# Learning the surface of a Peptidase A2 domain, one substitution at a time

The surface the binder covers is mixed: part greasy, with prolines, a methionine and a tryptophan, and part positively charged, with several lysines. It belongs to the Peptidase A2 domain-containing protein of Eumeta variegata, and the chain used here may be only one domain of it. The binder is a small protein of 79 residues built from helices. Its structures and its gains and losses in binding are all a computer model's forecasts; none was observed in an experiment.

Target sequence: MAQKEEETEYVFHIDDDVEIDCTIGGVETKMLIDSGCKQNLITKATWETLKKNKVILNNQHPNPNVTFMAYGSTIPLMIKGSFEARIQVGSRYEYSTFYVVCDGTRNLLGKTTAISLGVLKIGLNAEVNQVIFSVKEYSPSTQFF

Starting binder sequence: SLTFEEIFKILEFIANNPKYIKEEYREKVIKKLEILKEAGYENIDADKLLEVLQIAYKGVIDKKFKELLNKIMQSMFKN

Co-folded model of the target and the binder:
């Protein structure tokens, strides 16, 4: 008798259409899981909402030394600033950095934070999101990889 | 706290004094300030003003002005 064993592949995760509910510094927020971006990005509108609801921050930086480029673009995203705060999803939490983007339309939960919170799993054949933020015109003092 | 007009005038002062700012960045600041001035001080877009502050910050040589620009950007981020 031969029993077919089901091979286990790493299932890379969720596509860019998945939003999750989280709290950032105690404030309820929705973020899109984005495995193609290493860093957390917050829209200007969300940042204003966070401030209005008295978000708890661990730190903030008005001129972070980082450059973000959308995949296929040669024009850098304009970053208003960054902050450090606690992000929680369910019972899991982490202290992470969030970059406020002036022209963004969606909050993006970056790959590193998403994996740490258990909402993203990268499989062996994971396809990289074609929207990749990269540092092409960065300040010499800081690199984010 | 400084108004957008006051911030504009600080940037204008820096850009008109080549000894405080590297020429490449000075030229960019001047061009962008002219565009903002055409809209009128009461119509200055905060994000566009922040863009000019960031360009100026990269080019400013003088330590006191660099600290001032950073403080201005911090205030704008908090507001």
């Amino acid at each position: 008798m031969a029993q077919k064993e089901e091979e286990t592949e790493y299932v890379f995760h969720i596509d860019d259409d998945v939003e999750i509910d989280c709290t950032i510094g105690g404030v309820e927020t929705k973020m899109l899981i984005d495995s193609g971006c290493k860093q957390n990005l917050i829209t200007k509108a969300t940042w204003e909402t966070l401030k209005k609801n008295k978000v708890i921050l661990n730190n903030q930086h008005p001129n972070p030394n980082v450059t973000f480029m959308a995949y296929g673009s040669t024009i850098p995203l304009m970053i208003k600033g960054s902050f450090e705060a606690r992000i929680q999803v369910g019972s899991r939490y982490e202290y992470s950095t969030f970059y406020v983007v002036c022209d963004g339309t969606r909050n993006l939960l970056g790959k590193t934070t998403a994996i740490s919170l258990g909402v993203l799993k990268i499989g062996l054949n994971a396809e990289v999101n074609q929207v990749i933020f990269s540092v092409k015109e960065y300040s010499p003092s800081t690199q984010f990889f | 706290s400084l108004t957008f007009e006051e911030i504009f005038k600080i940037l204008e002062f820096i850009a008109n004094n080549p000894k405080y700012i590297k020429e490449e960045y000075r030229e960019k600041v001047i061009k962008k300030l002219e565009i903002l001035k055409e809209a009128g001080y009461e119509n200055i877009d905060a994000d566009k003003l922040l863009e000019v502050l960031q360009i100026a910050y990269k080019g400013v040589i003088d330590k006191k002005f660099k600290e001032l620009l950073n403080k201005i950007m911090q205030s704008m981020f908090k507001n």

On the target, the helix residues Lys44, Trp47 and Lys51 lie at this site. Strands supply Gln60, His61, Lys80, Gly81, Ser82, Phe83 and Val100, and loops supply Pro62, Asn63, Pro64, Pro76, Met78, Ile79 and Cys102. The starting binder is the first reference, and the model cannot place it on the target with confidence. Each mutant is compared with the reference of its moment, and replaces it only if predicted to bind better.

## 1. F77A

Problem: Binder residue Phe77 lies near the end of the fourth helix. What happens if F77A trims its aromatic ring to a methyl group?

Solution: The mutant is predicted to diminish binding, so the starting binder stays the reference. Neither version has a trustworthy placement, so no contact can explain the drop. The loss of a large nonpolar side chain is a possible reason, but only an inference.

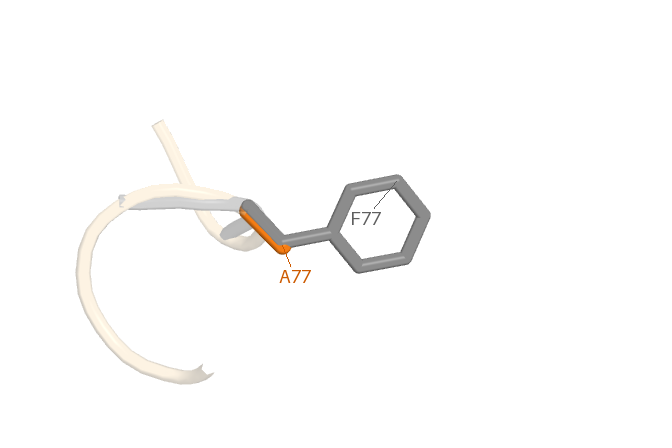
Close-up of F77A, with the old side chain gray and the new one orange; no target residue is close enough to be drawn. Throughout, dashed lines are the polar contacts of just the one model drawn; the text counts only contacts that most of the models share.

## 2. E51Y

Problem: Glu51 sits on the binder's third helix. Does E51Y, which trades a negative charge for an aromatic ring, help or hurt?

Solution: It is predicted to improve binding, and the mutant becomes the reference. The old glutamate had no reliable contact to describe, because the starting complex was unresolved. The new tyrosine rests against the target's Met78. A largely nonpolar ring probably suits that greasy methionine better than a charged group does.

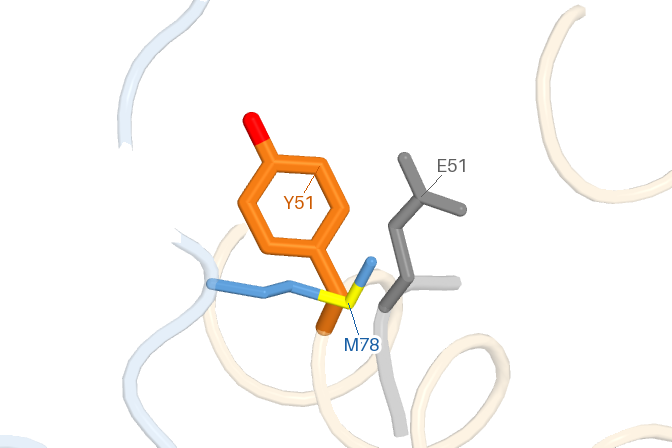
Close-up of E51Y beside the target's Met78.

## 3. K58R

Problem: Lys58 is further along the same third helix. Does K58R, which keeps the positive charge but changes its shape, alter binding?

Solution: Predicted binding stays about the same, and the reference is kept. Lysine forms a salt bridge with the target's Glu6; arginine keeps it and adds a hydrogen bond to Asn63. The extra bond brings no visible gain, perhaps because the charge pairing was already in place.

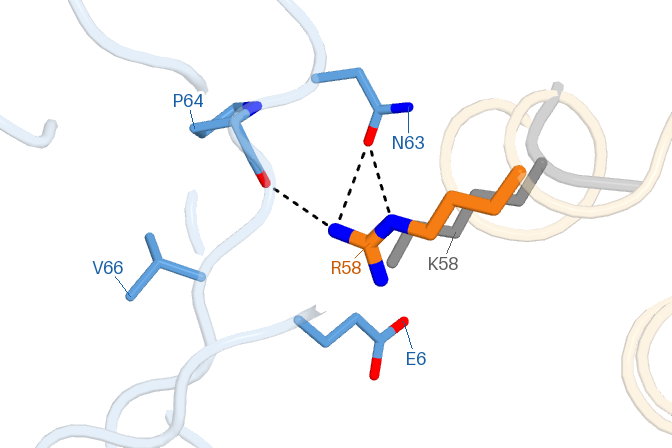
Close-up of K58R with the target's Glu6, Asn63, Pro64 and Val66.

## 4. F13Y

Problem: Phe13 belongs to the binder's first helix. What does F13Y do by adding a hydroxyl group to the ring?

Solution: Next to nothing, according to the model: the mutant is expected to bind about as well as the reference, which stays. Neither phenylalanine nor tyrosine holds a lasting contact with the target. A small change away from the interface would be expected to matter little.

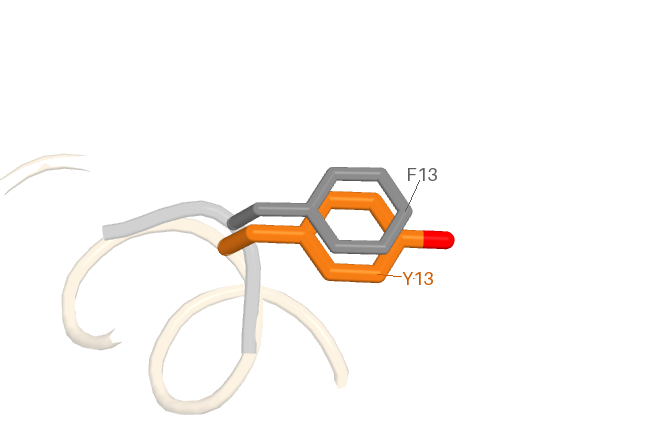
Close-up of F13Y, where no target residue is close enough to be drawn.

## 5. Q54T

Problem: Gln54 is in the middle of the third helix. Can the shorter threonine of Q54T stand in for it?

Solution: The substitution is predicted to impair binding severely, and the reference is unchanged. Glutamine's side chain hydrogen-bonds to the backbone of the target's Pro62 and Ile79 and also lies against Asn63. With threonine, the model no longer finds a dependable placement. Threonine is polar too, but probably too short to replace those contacts.

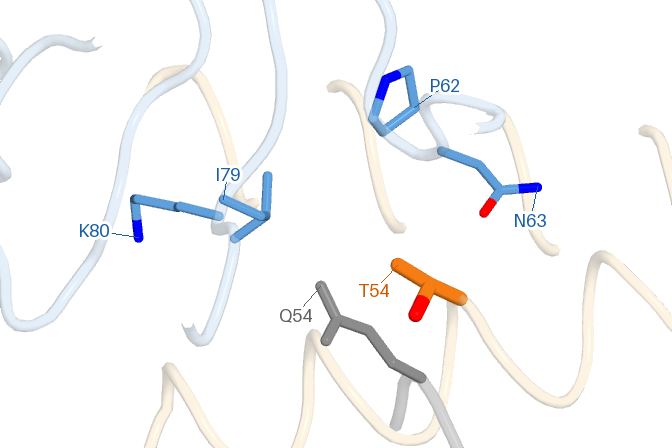
Close-up of Q54T with the target's Pro62, Asn63, Ile79 and Lys80.

## 6. K78Q

Problem: Lys78 is the binder's next-to-last residue, at the end of the fourth helix. What follows when K78Q removes its positive charge but keeps a polar side chain?

Solution: The mutant is predicted to boost binding and becomes the reference. Residue 78 makes the same backbone hydrogen bond to the target's Lys51 before and after. Elsewhere, binder residues Ile35 and Val52 gain contacts with Gln143 and Phe144. Taking a positive charge away from the target's Lys51 may ease repulsion, though the contacts do not prove it.

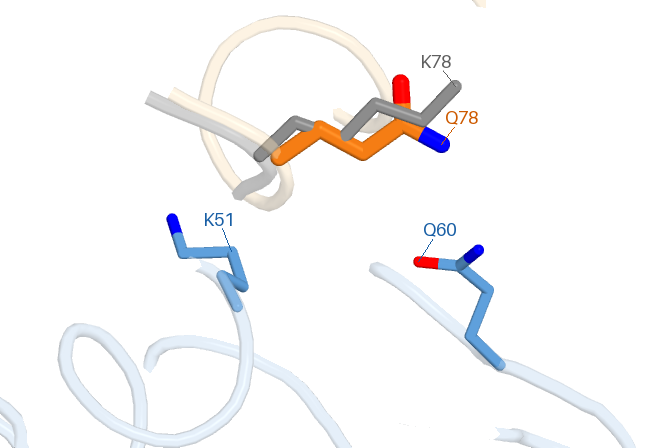
Close-up of K78Q near the target's Lys51 and Gln60.

## 7. K58R

Problem: The reference now carries Gln78. Does K58R on the third helix act differently in this setting?

Solution: No clear change is predicted, and the reference stays. Here lysine has a backbone hydrogen bond to the target's Gln3 and a salt bridge with Glu6. Arginine shows neither, but hydrogen-bonds to Asn63, while the binder's Ile35 lets go of Gln143. The exchange of contacts appears to balance out, which suggests that this position tolerates either positive side chain.

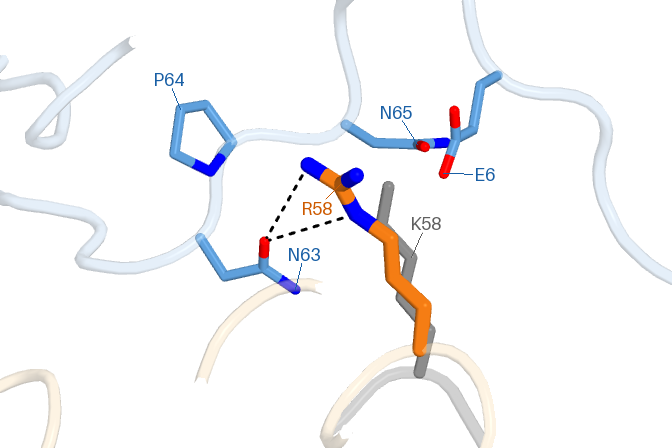
Close-up of K58R with the target's Glu6, Asn63, Pro64 and Asn65.

## 8. Q54Y

Problem: Position 54, mid-way along the third helix, can also be given a large aromatic residue. How does Q54Y fare?

Solution: It is predicted to diminish binding by a wide margin, so Gln54 remains in the reference. Glutamine's hydrogen bonds to the backbone of Pro62 and Ile79, and its contact with Asn63, have no reliable counterpart, because the mutant's placement is uncertain. Tyrosine is much bulkier than glutamine and may not fit the same space.

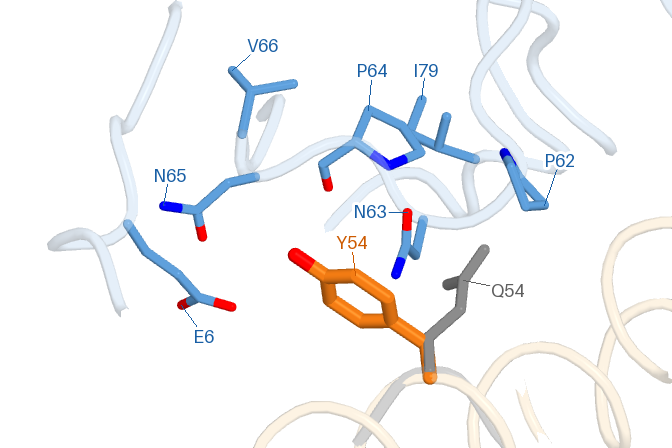
Close-up of Q54Y laid onto the earlier pose, with target residues including Glu6, Pro62, Asn63 and Ile79.

## 9. Q74M

Problem: Gln74 is on the fourth helix. What does Q74M do by replacing a polar side chain with a nonpolar one of similar length?

Solution: The substitution is expected to help, and the mutant is the new reference. Glutamine hydrogen-bonds to the target's Gln60 and lies against Pro62. Methionine gives up the hydrogen bond but touches both residues. Nonpolar contact with the proline probably outweighs the lost bond.

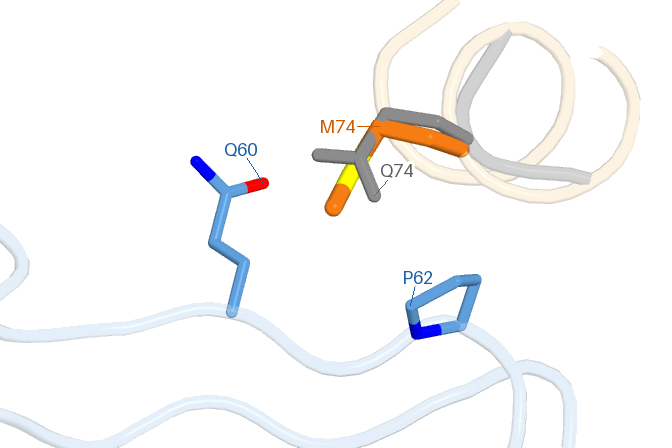
Close-up of Q74M with the target's Gln60 and Pro62.

## 10. Y57N

Problem: Tyr57 lies one helical turn after Gln54 on the third helix. Can a small polar asparagine, Y57N, take its place?

Solution: The mutant is predicted to impair binding heavily, and the reference holds. Tyrosine sits against the target's Asn63, whereas the asparagine version has no pose the model trusts. Asparagine is smaller and has no ring, so it likely cannot cover the same surface.

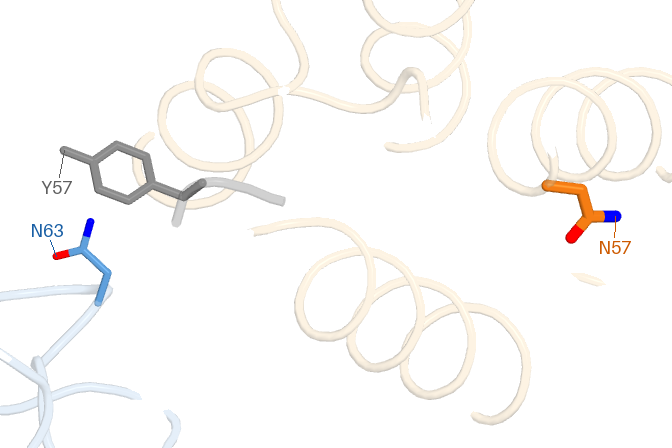
Close-up of Y57N laid onto the earlier pose, with the target's Asn63.

## 11. K32V

Problem: Lys32 is on the binder's second helix. What is the effect of K32V, which swaps a long charged side chain for a short nonpolar one?

Solution: It is predicted to impair binding, so lysine stays. Lys32 hydrogen-bonds to the backbone of the target's Phe144 and lies along that residue; Val32 has no lasting contact. The binder's Ile35, Leu36 and Lys48 lose their hold on Phe144 as well. Valine cannot make a side-chain hydrogen bond, which may account for part of the loss.

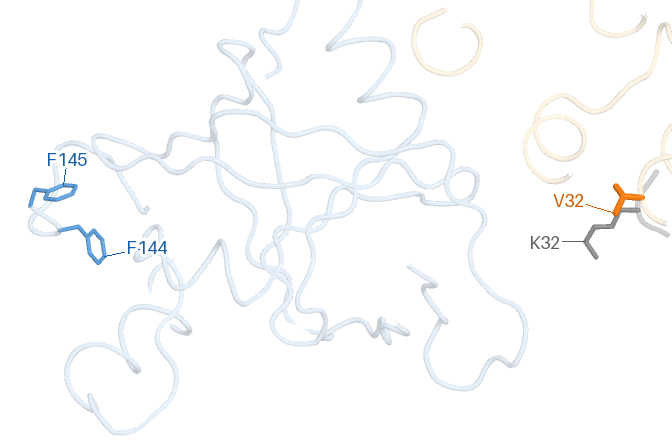
Close-up of K32V with the target's Phe144 and Phe145.

## 12. Q54Y

Problem: With Met74 now in the reference, does Q54Y on the third helix give a different answer?

Solution: It is again expected to hurt, and by a large amount; the reference is unchanged. Gln54 still hydrogen-bonds to the backbone of Pro62 and Ile79, and the tyrosine mutant again lacks a confident placement. The new neighbor does not rescue the larger side chain, in keeping with a spot that favors glutamine's size and polarity.

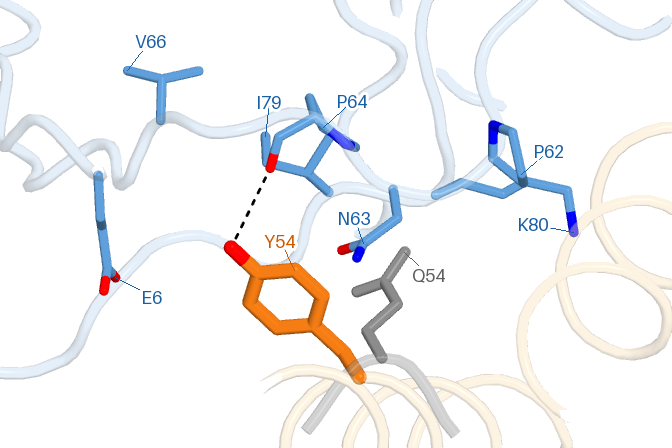
Close-up of Q54Y with target residues including Pro62, Asn63, Ile79 and Lys80.

## 13. Q78Y

Problem: Gln78 is close to the binder's C-terminal end. Would Q78Y, with its broad ring, do more there?

Solution: Binding is predicted to diminish, and Gln78 is retained. The tyrosine does gain contacts, touching the target's Trp47, Lys51 and Gln60 while keeping the backbone bond to Lys51. But the neighboring Phe77 loses its own backbone bond to Lys51 and its contact with Gln60. The ring's bulk may disturb Phe77, so gains at one residue can cost its neighbor.

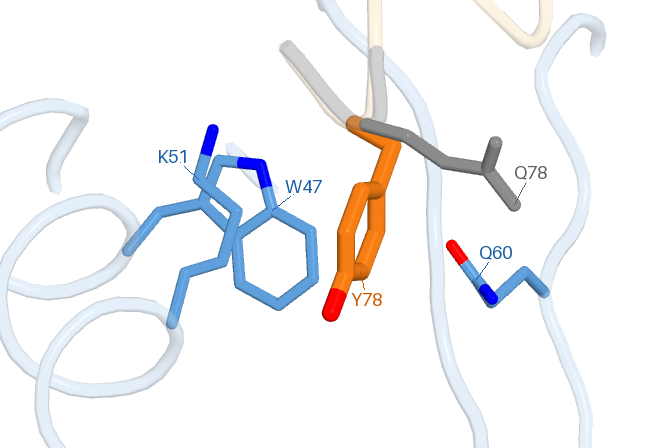
Close-up of Q78Y with the target's Trp47, Lys51 and Gln60.

## 14. Y51I

Problem: Tyr51 on the third helix came in with an earlier substitution. Will another nonpolar residue serve, as in Y51I?

Solution: The mutant is predicted to impair binding, and tyrosine stays in the reference. Tyr51 touches the target's Met78, Phe144 and Phe145; Ile51 keeps only Met78. Asp47 of the binder gains a salt bridge with Lys80 but loses contact with Lys44, and two other binder contacts, from Ile35 and Met76, disappear. Isoleucine is smaller and not aromatic, which probably limits its reach.

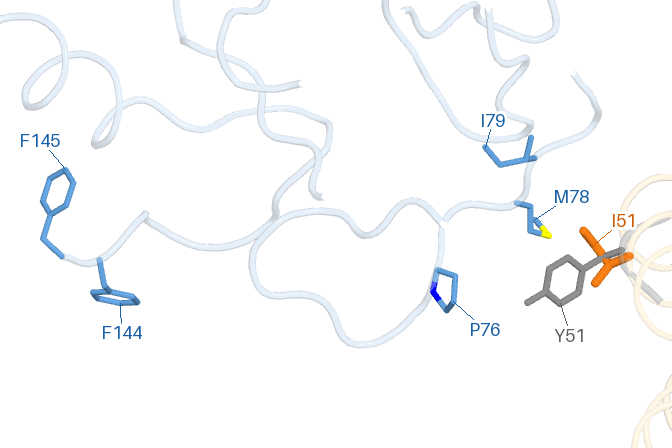
Close-up of Y51I with target residues including Met78, Phe144 and Phe145.

## 15. M73V

Problem: Met73 is on the fourth helix, beside Met74. Does M73V, nonpolar but shorter, do the same job?

Solution: Binding is predicted to drop sharply, so the reference keeps Met73. Methionine touches the target's Pro62 and Asn63, while valine reaches only Pro62. Phe77 also loses its backbone bond to Lys51. Asp47 and Gln54 each gain a bond to Lys80, so the contacts explain the size of the loss only in part; valine's shorter reach is a likely contributor.

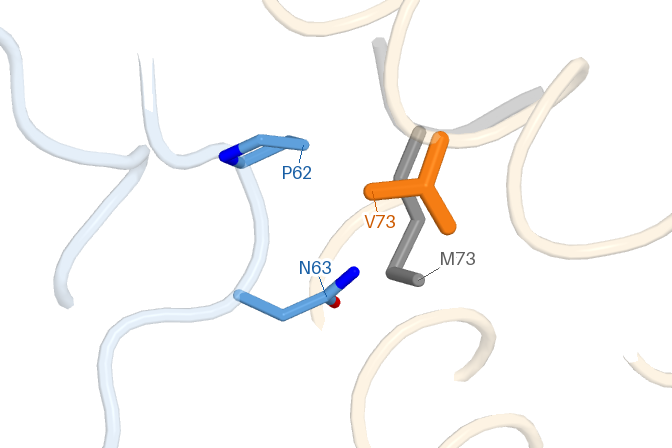
Close-up of M73V with the target's Pro62 and Asn63.

## 16. F77H

Problem: Phe77, near the end of the fourth helix, can be replaced by another ring. What does the more polar histidine of F77H do?

Solution: It is predicted to impair binding greatly, and Phe77 remains. The phenylalanine touches the target's Trp47, Gln60, Lys80, Gly81, Ser82 and Val100, and its backbone hydrogen-bonds to Trp47 and Lys51. None of this can be relied on in the mutant, whose placement is unclear. Histidine's polarity probably suits this largely buried role poorly.

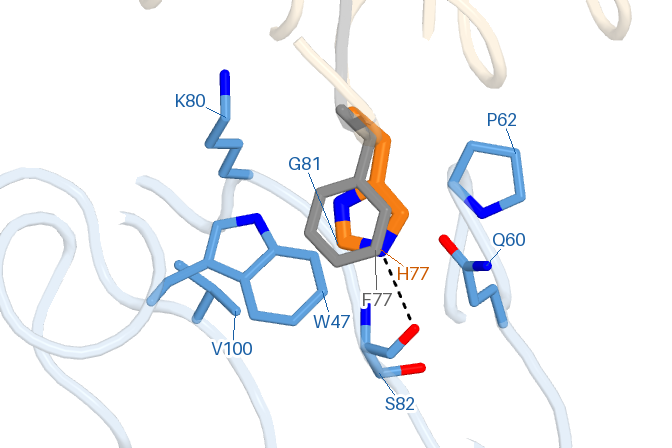
Close-up of F77H with target residues including Trp47, Gln60, Lys80 and Val100.

## 17. N70Y

Problem: Asn70 is on the fourth helix, one turn before Met74. What does N70Y bring by replacing a small polar side chain with a large aromatic one?

Solution: The substitution is predicted to improve binding, and the mutant becomes the reference. Asparagine hydrogen-bonds to the target's Asn63; tyrosine drops that bond and lies against Pro62 instead. An aromatic ring against a proline is a favorable pairing, and here it probably more than repays the lost bond.

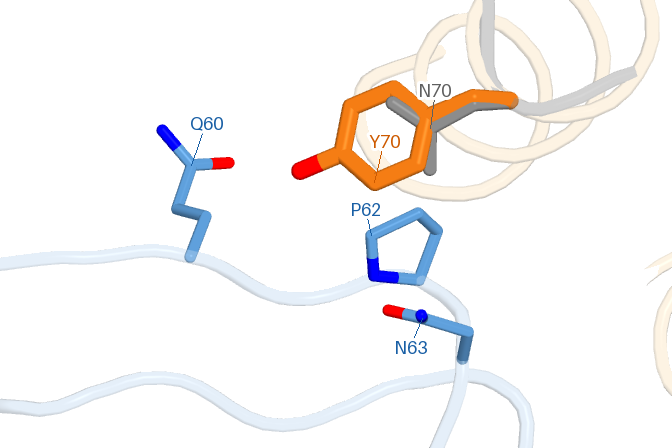
Close-up of N70Y with the target's Gln60, Pro62 and Asn63.

## The final design

This last mutant is the best of the series. It carries E51Y, K78Q, Q74M and N70Y, is predicted to bind far better than the starting binder, and has a confident computed pose.

Final binder sequence: SLTFEEIFKILEFIANNPKYIKEEYREKVIKKLEILKEAGYENIDADKLLYVLQIAYKGVIDKKFKELLYKIMMSMFQN

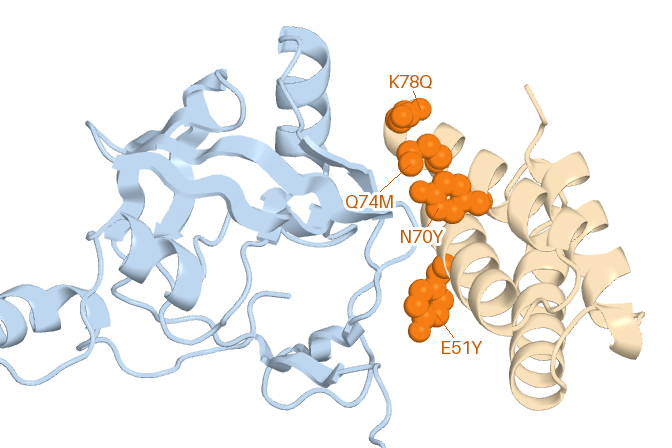
The whole final complex, with the target pale blue, the binder pale orange and the side chains that differ from the start shown as orange spheres.

## What this target wants from a binder

The predictions favor a binder that presses its third and fourth helices onto the site. Phe77 is the central anchor: it should stay a large nonpolar aromatic, since both alanine and histidine are predicted to be worse. Around the target's Pro62, the model prefers nonpolar or aromatic side chains, with Tyr70, Met73 and Met74 all touching it. Valine is too little at position 73.

Position 54 calls for glutamine, whose side chain reaches the backbone of Pro62 and Ile79; threonine and tyrosine both fare far worse. Tyr57 should keep its ring against Asn63. At position 51, tyrosine beats both glutamate and isoleucine beside Met78. Position 78 favors glutamine over lysine and tyrosine, so neither positive charge nor bulk seems welcome there.

Some positions are more forgiving. Lysine and arginine are predicted to be equivalent at 58, as are phenylalanine and tyrosine at 13. Lys32 is better than valine, although its contact with Phe144 is absent from the final interface, so its role is less certain.

The main things to avoid are short or polar replacements at the anchors, and bulky additions that gain contacts while disturbing a neighbor.